Side-chain swaps in an antibody against a streptococcal binding protein

The target was an Fe/B12 periplasmic-binding domain-containing protein from an unclassified Streptococcus, possibly just one domain of it. Its site spanned loops, strands and helices, mixing exposed hydrophobic side chains with charged ones.

Target sequence: MDAREAVFAENVKAKFGNQKLMYLRVTDNDIRYYAYGHFGYLYDTYHFNRAETFNPDDMFQVIDPDKLKDINPDLLIVQADSQELLENKLKNNPVWSSLKAVQNNKVIYADYSTYMLGFGIISQEAIMKQISDEWGLN

Starting antibody Fv, VH and VL: VH: QVQLQESGPGLVKPSETLSLTCAVSGYSISSGFFWGWIRQPPGKGLEWIGSINQIGRTYYNPSLKSRVTISVDTSKNQFSLKLSSVTAADTAVYYCAGITEIDDIFDNWGQGTLVTVSS VL: QSVLTQPPSVSAAPGQKVTISCSGSSSNIGRYPVSWYQQLPGTAPKRLIYDSNKRASGIPDRFSGSKSGTSATLGITGLQTGDEADYYCGTWGRGITIVFGGGTKLEIK

The two are predicted to dock like this:
């Protein structure tokens, strides 16, 4: 394991403990939750906890606002295909303001090419830096 | 611009191993989500053979799984197909293809190469 | 047999409209985005539609896609003789497999 990732993962454990993370993509068709496969690194390498589980062989799970409200994650990383979609499909829904992550200012808005396309050292460094800066792991 | 090109022998004898390489240019193979092989027998439809993701995990068509190996060589920006114990039924145009955006299937295809299995 | 079911052929006159259906199940189309490919004679498949309803770069707006339940539809309006081709739907299947329809031949008469 890269020494930088190991230090980051220890900081995540120390700061967030049992708190639960969701990574969401907002498309014009739906809201998608990712927990396995490509995004496994958030949990298996960075040591965040999954807020919801599903079949690890599935690419993602579609999440509607009622399900999101029931899960009520502590931490959110959100990637929207456009600012308009973010507003119309997620932030304008009354469920949004009721979420713990929103009320506690624990929402990161992710860049698609960094989070979804990047497995390289540069992308992983950028992800760890953003999480550290925004959620206070420095 | 992503470009894919298949290469390998166009004629393979029965019982031998079909071996193809796909060269990727204009794009780093390590930046893609999946790289895969699809074949099309003459006059028939598309059949997915298998794929390999960016961490080296392979997924194979269950009907071919016992005979298929897909691998990647990031230093050459290439990936490959081996299909063992071929018969005349394996005669087809073989395409390599890439998935460069998450959640969708193949977005970039090679030109295809005909492989004939004949004695 | 293909996992996704398409009609073997459809036909229409130039300038008209056609739809091509693709039937699957809850483990493929019902769960995942659908892509559509055009295969002109003697060429490799070219992606027309991704994410069920989005056009790939350079594809004219007379091509459209939709999905409802476990079925997907490709629509083509303003038919031109150059649209005569085979059309395939495809998506993810169980266990991160990839499945295609059997193909639909579009004839322009």
């Amino acid at each position: 394991m890269d020494a930088r990732e190991a230090v980051f993962a220890e900081n995540v454990k120390a700061k967030f403990g049992n708190q639960k993370l969701m990574y969401l993509r907002v498309t014009d068709n739906d809201i998608r939750y990712y927990a396995y496969g490509h995004f496994g690194y958030l949990y298996d390498t960075y040591h965040f906890n999954r807020a919801e589980t599903f079949n690890p062989d599935d690419m993602f799970q579609v999440i509607d606002p009622d399900k999101l409200k029931d899960i009520n994650p502590d931490l959110l990383i959100v990637q929207a295909d456009s600012q308009e979609l973010l507003e119309n499909k997620l932030k304008n829904n009354p469920v949004w303001s009721s979420l713990k992550a929103v009320q506690n200012n624990k929402v990161i808005y992710a860049d698609y090419s960094t989070y979804m396309l990047g497995f390289g050292i540069i992308s992983q460094e950028a992800i760890m830096k953003q999480i550290s800066d925004e959620w206070g792991l420095n | 611009q992503v470009q894919l090109q298949e290469s390998g022998p166009g004629l393979v004898k029965p019982s031998e191993t079909l071996s193809l390489t796909c060269a990727v240019s204009g794009y780093s193979i390590s930046s893609g989500f999946f790289w895969g092989w699809i074949r099309q027998p003459p006059g028939k439809g598309l059949e997915w053979i298998g794929s390999i993701n960016q961490i080296g995990r392979t997924y194979y068509n269950p009907s071919l799984k016992s005979r298929v190996t897909i691998s990647v060589d990031t230093s050459k920006n290439q990936f490959s197909l081996k299909l063992s114990s071929v018969t005349a039924a394996d005669t087809a145009v073989y395409y390599c293809a890439g998935i460069t955006e998450i959640d969708d299937i193949f977005d970039n295809w090679g030109q295809g190469t005909l492989v004939t299995v004949s004695s | 047999q293909s996992v996704l079911t398409q009609p073997p052929s459809v036909s229409a006159a130039p300038g008209q409209k056609v739809t091509i259906s693709c039937s699957g199940s809850s483990s493929n189309i019902g769960r995942y985005p659908v892509s559509w490919y055009q295969q002109l004679p003697g060429t490799a498949p070219k992606r027309l539609i991704y994410d069920s309803n989005k056009r790939a770069s350079g594809i004219p707006d007379r091509f459209s896609g939709s999905k409802s339940g476990t079925s997907a539809t490709l629509g083509i309006t303003g038919l031109q003789t150059g649209d005569e081709a085979d059309y395939y739907c495809g998506t993810w299947g169980r266990g991160i497999t990839i499945v295609f329809g059997g193909g639909t031949k579009l004839e322009i008469k």

All structures and binding effects here were computed estimates that only experiments could confirm. Numbering is sequential along each chain. Antibody residues carry VH or VL; the others belong to the target.

Initially, VH Phe33 and VH Ile102 lay against His38 and Met116, VH Asp103 paired with Arg25 and Arg32, and the VL loops covered Asp57 through Phe60. Each variant was compared with the parent sequence, the best design up to then.

With VH F33Y, VH I102G, VL R31N and VL I96L, the binder appeared, by computation, to bind much less tightly. No reliable complex emerged. Glycine removed a hydrophobic side chain from CDR-H3 and asparagine removed the charge facing Asp58, but no single swap could be blamed.

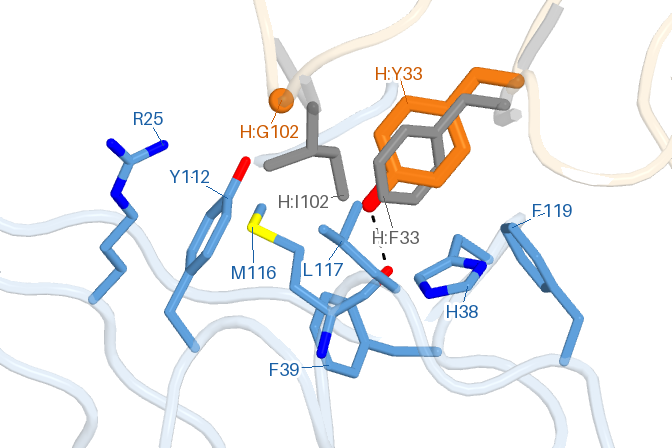
VH I102G and VH F33Y near His38 and Met116, with old side chains gray, new ones orange and target residues blue. These views use one predicted model apiece and draw its polar contacts as dashes; the text follows the consensus of the predictions, so the two can differ.

Per the model, VH F33E, VH D103E, VL D51E and VL G95L probably impaired recognition severely. The binding arrangement was unresolved. Plausibly, an acid suited the largely hydrophobic surroundings of VH Phe33 poorly, or the lengthened acids fitted badly against Arg32.

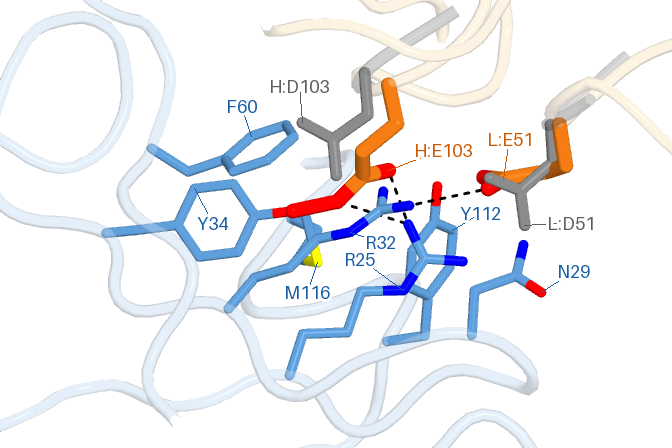
VH D103E and VL D51E with Arg25, Asn29 and Arg32.

For VH F33Y alone, the predicted verdict was detrimental. The original CDR-H1 ring had rested against His38, Met116 and Leu117. The added hydroxyl may have lacked room in this parent sequence, but its placement was too uncertain to tell.

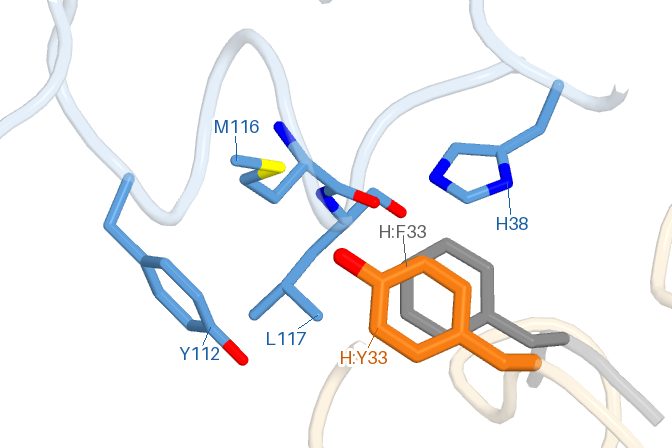
VH F33Y with His38, Met116 and Leu117.

With VH G32A, VH Q54N, VH I102P and VL I96L, the binder was predicted to bind more tightly. In CDR-H2, the shorter VH Asn54 kept the Phe119 contact and added a hydrogen bond to the His38 backbone. VH Pro102, which probably stiffened CDR-H3, traded His38 for Tyr112 while keeping Met116. VH Ala32 grazed Phe119, and VL Leu96 added Asp58 to its contacts with Asp57 and Met59. Meanwhile, VH Phe33 left Met116 and Leu117 and met Phe119. Credit could not be divided, and all four swaps entered the parent sequence.

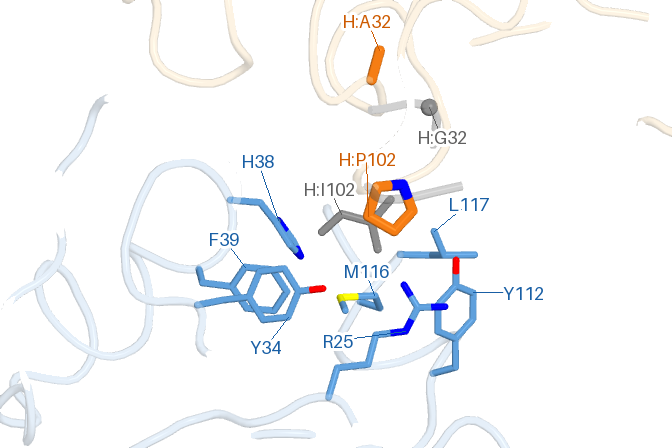
VH I102P and VH G32A with His38, Tyr112 and Met116.

Per the model, VH D103G, VL Y32H, VL D51G and VL G95R probably damaged recognition badly. No dependable structure resulted. Both acids that had paired with Arg32 were gone, a likely cost, though the other swaps may have contributed.

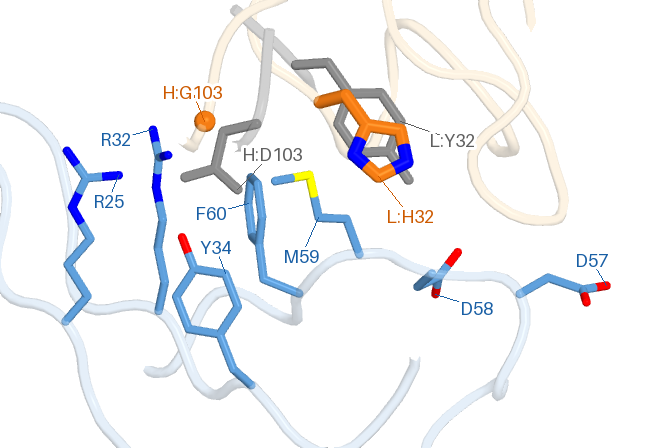
VH D103G and VL Y32H with Arg25, Arg32 and Met59.

The VH E101I variant drew a strongly detrimental prediction. The CDR-H3 glutamate had hydrogen-bonded to Tyr112, whereas isoleucine, which has no polar side-chain atoms, found no lasting partner. VH Asn54 also lost His38, suggesting that the disturbance spread between loops.

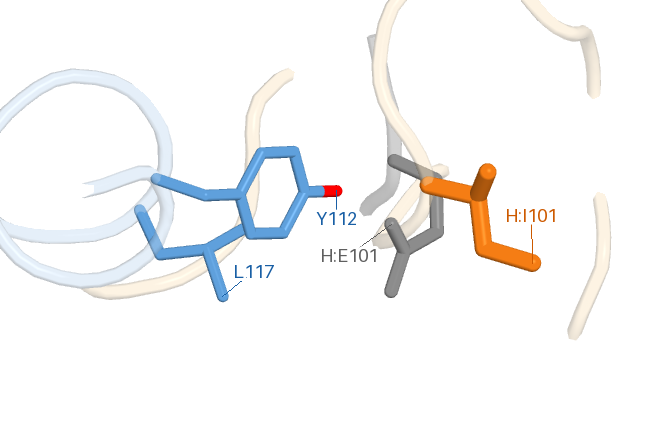
VH E101I with Tyr112 and Leu117.

With VH P102K, VH D103S, VL R31K and VL Y32R, the binder was expected to bind far less tightly. It could not be placed reliably. Losing an acid and adding a lysine beside the target's arginines may have replaced attraction with repulsion.

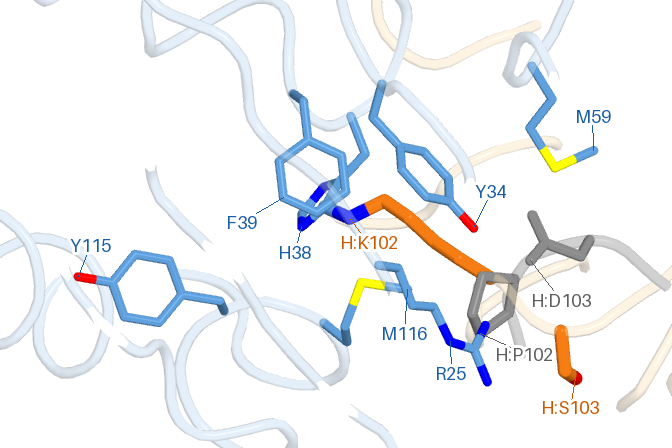
VH P102K and VH D103S with Arg25, Tyr34 and Met116.

Per the model, VL Y32F probably impaired recognition greatly. This CDR-L1 ring switched from Met59 to Asp58, and VH Asn54 lost His38. The hydroxyl may have helped orient the ring, but it had no steady hydrogen bond to the target in this parent sequence, so the contacts explained the loss only partly.

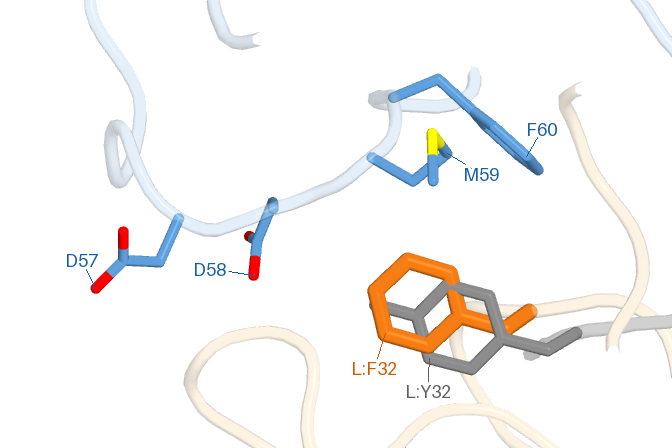
VL Y32F with Asp58, Met59 and Phe60.

For VL L96K, the computed verdict was heavily detrimental. Leucine in CDR-L3 had fitted against Asp57, Asp58 and Met59. Lysine kept Met59 and hydrogen-bonded to the Pro56 and Asp57 backbone, but formed no salt bridge, while CDR-H2 lost contacts with Tyr36 and His38. Despite the nearby acids, the position seemed to prefer a nonpolar side chain.

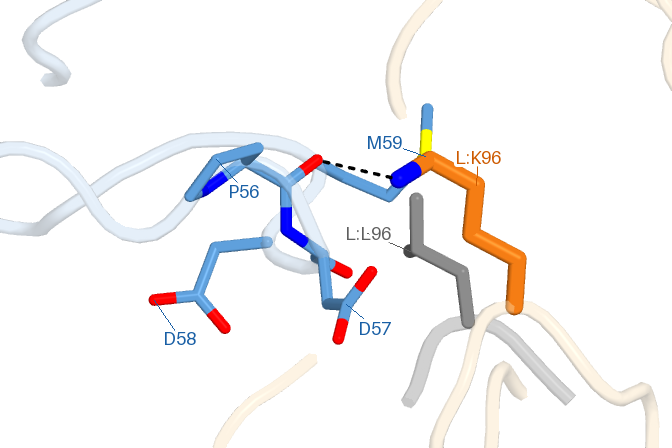
VL L96K with Pro56, Asp57, Asp58 and Met59.

With VL L96N, the modelled binder appeared to bind much less tightly. Its position on the target was uncertain. Asparagine is close to leucine in shape but polar, which supported the inference that hydrophobic contact mattered here.

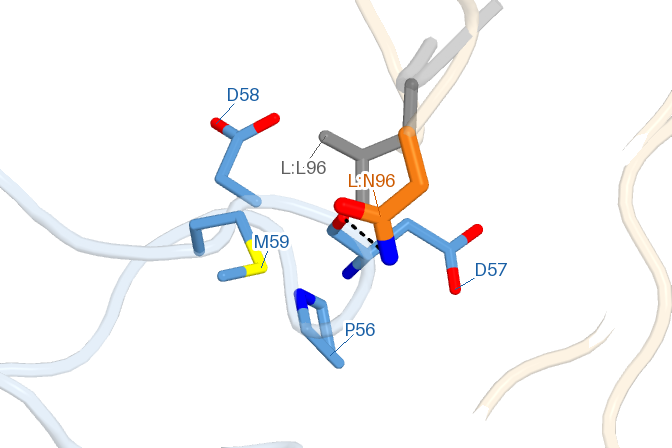
VL L96N with Asp57, Asp58 and Met59.

Per the model, VH I55V and VH D103K probably weakened recognition sharply. No trustworthy complex formed. Valine shortened a side chain touching Tyr36 and Gly37, but reversing the charge facing Arg25 and Arg32 seemed the likelier cause.

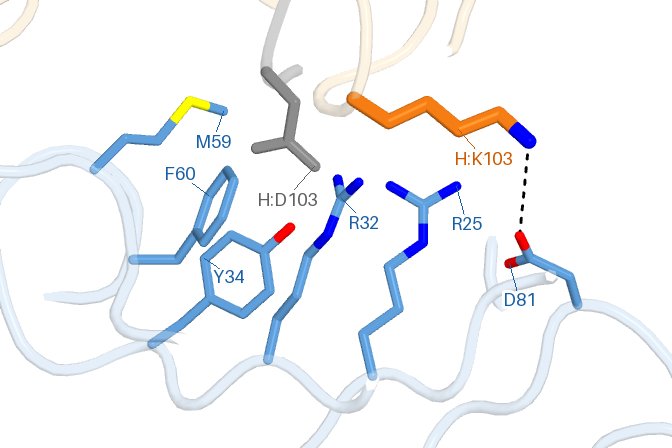
VH D103K with Arg25, Arg32 and Tyr34.

For VH F33Y in the current parent sequence, the predicted verdict was strongly beneficial. The ring kept His38 and Phe119, and its hydroxyl could now hydrogen-bond to the Met116 backbone. The same swap had fared poorly in the starting design, so the intervening swaps had presumably repositioned the ring to give that hydroxyl a partner. Tyrosine was carried forward.

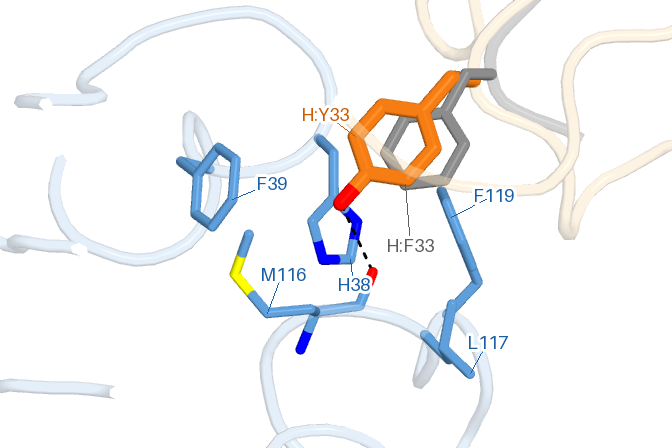
VH F33Y with His38, Met116 and Phe119.

With VH A32G, VH Y33F, VH N54L and VL L96I, computed binding became far weaker. VH Phe33 returned to its original contacts with Met116 and Leu117, without the hydrogen bond. VH Leu54 still touched His38 and Phe119 but lost its bond to the backbone, and VL Ile96 kept only Met59. Together, the changes suggested that hydrophobic contact could not replace well-placed polar groups here.

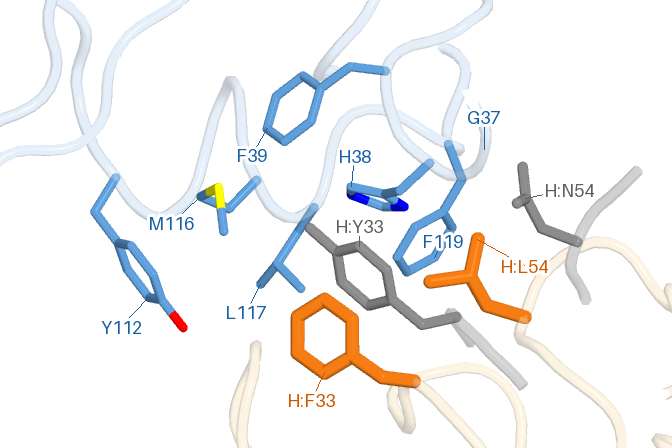
VH Y33F and VH N54L with His38, Met116 and Phe119.

Per the model, VH S31E and VH D104N probably enhanced recognition. VH Glu31 touched Phe119, as serine had, and VH position 104 stayed out of steady contact. The salt bridges from VL Asp51 to Arg32 and from VL Lys54 to Asp28 disappeared, so the contacts did not explain the gain. Both swaps joined the parent sequence.

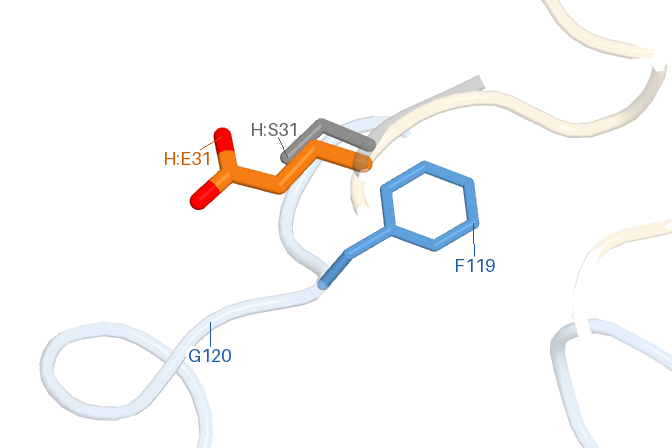
VH S31E with Phe119 and Gly120.

For VH N53Y with VL G95R, the computed verdict was detrimental. VH Tyr53 reached Gly37, which asparagine had only brushed, and hydrogen-bonded to the His38 backbone. However, VH Asn54 lost its own bond there and VH Ile55 lost Tyr36, as though the ring had displaced its neighbors. VL Arg95, like glycine, only skimmed Asp57.

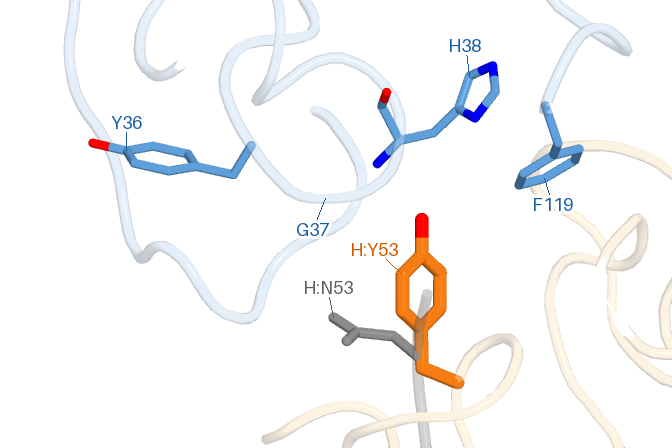
VH N53Y with Tyr36, Gly37 and His38.

With VH E31D, VH Y33W, VH E101P and VL L96T, the binder was predicted to bind far less tightly. No credible arrangement was found. Tryptophan replaced the hydrogen-bonding tyrosine with a bulkier ring, and threonine put a small polar group beside Met59, but their effects could not be separated from the rest.

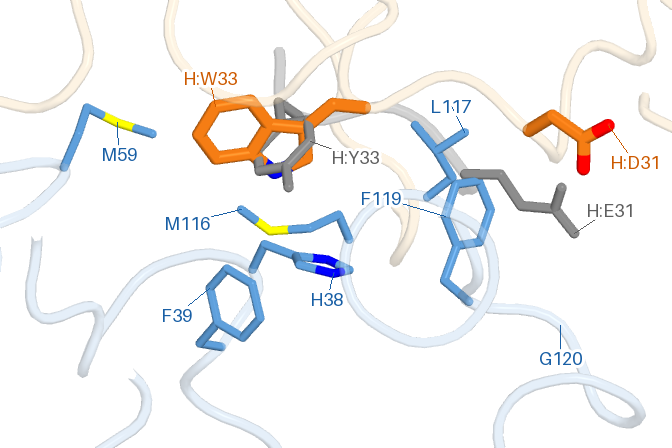
VH Y33W and VH E31D with His38, Met116 and Phe119.

Per the model, VH Y33F, VH R57K, VH D103N and VL Y32G probably impaired recognition severely. The complex was again unresolved. These swaps removed the hydroxyl facing Met116, altered the partner of Asp57, neutralized the acid facing both arginines and deleted the ring against Met59 and Phe60. Any could have contributed.

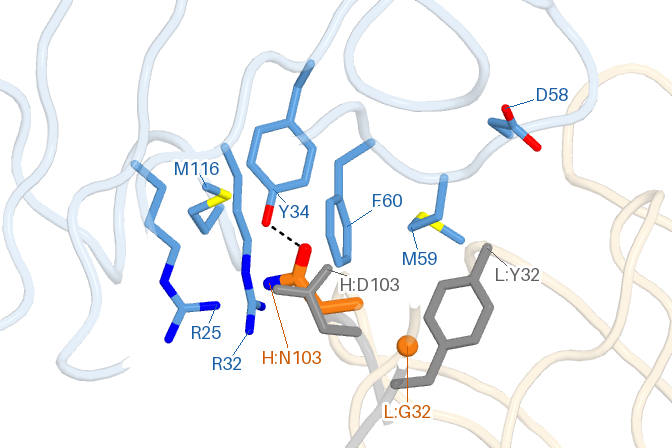
VH D103N and VL Y32G with Arg25, Arg32, Met59 and Phe60.

The best design overall carried VH S31E, G32A, F33Y, Q54N, I102P and D104N, plus VL I96L. It was predicted to bind far better than the starting design, with a confidently modelled interface.

Final sequence: VH: QVQLQESGPGLVKPSETLSLTCAVSGYSISEAYFWGWIRQPPGKGLEWIGSINNIGRTYYNPSLKSRVTISVDTSKNQFSLKLSSVTAADTAVYYCAGITEPDNIFDNWGQGTLVTVSS VL: QSVLTQPPSVSAAPGQKVTISCSGSSSNIGRYPVSWYQQLPGTAPKRLIYDSNKRASGIPDRFSGSKSGTSATLGITGLQTGDEADYYCGTWGRGLTIVFGGGTKLEIK

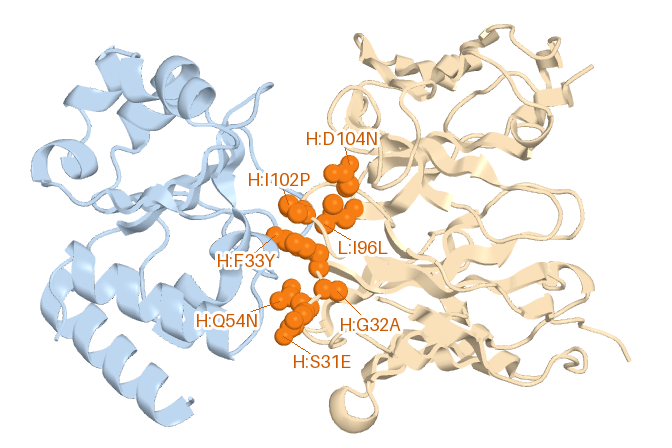
The final complex, with the target pale blue, the binder pale orange and side chains differing from the start as orange spheres.

Around His38, Met116 and Phe119, the predictions favored side chains combining close fit with backbone hydrogen bonds: VH Tyr33 to Met116, and VH Asn54 to Gly37 and His38. Tyrosine helped only in the background containing VH Ala32, VH Asn54, VH Pro102 and VL Leu96. Nearby, they favored glutamate over isoleucine at VH 101, although its Tyr112 bond did not persist.

Facing Arg25, Arg32 and Tyr34, they favored keeping VH Asp103. Every variant replacing it fared much worse, though each carried other swaps too. Along Asp57 through Phe60, they favored VL Tyr32 and a hydrophobic VL Leu96 against Met59, with VH Arg57 and VL Arg31 pairing with Asp57 and Asp58.

The predictions argued against polar or charged side chains at VL 96, removing the VL Tyr32 hydroxyl and, less certainly, adding bulk at VH 53 or positive charge opposite the target's arginines.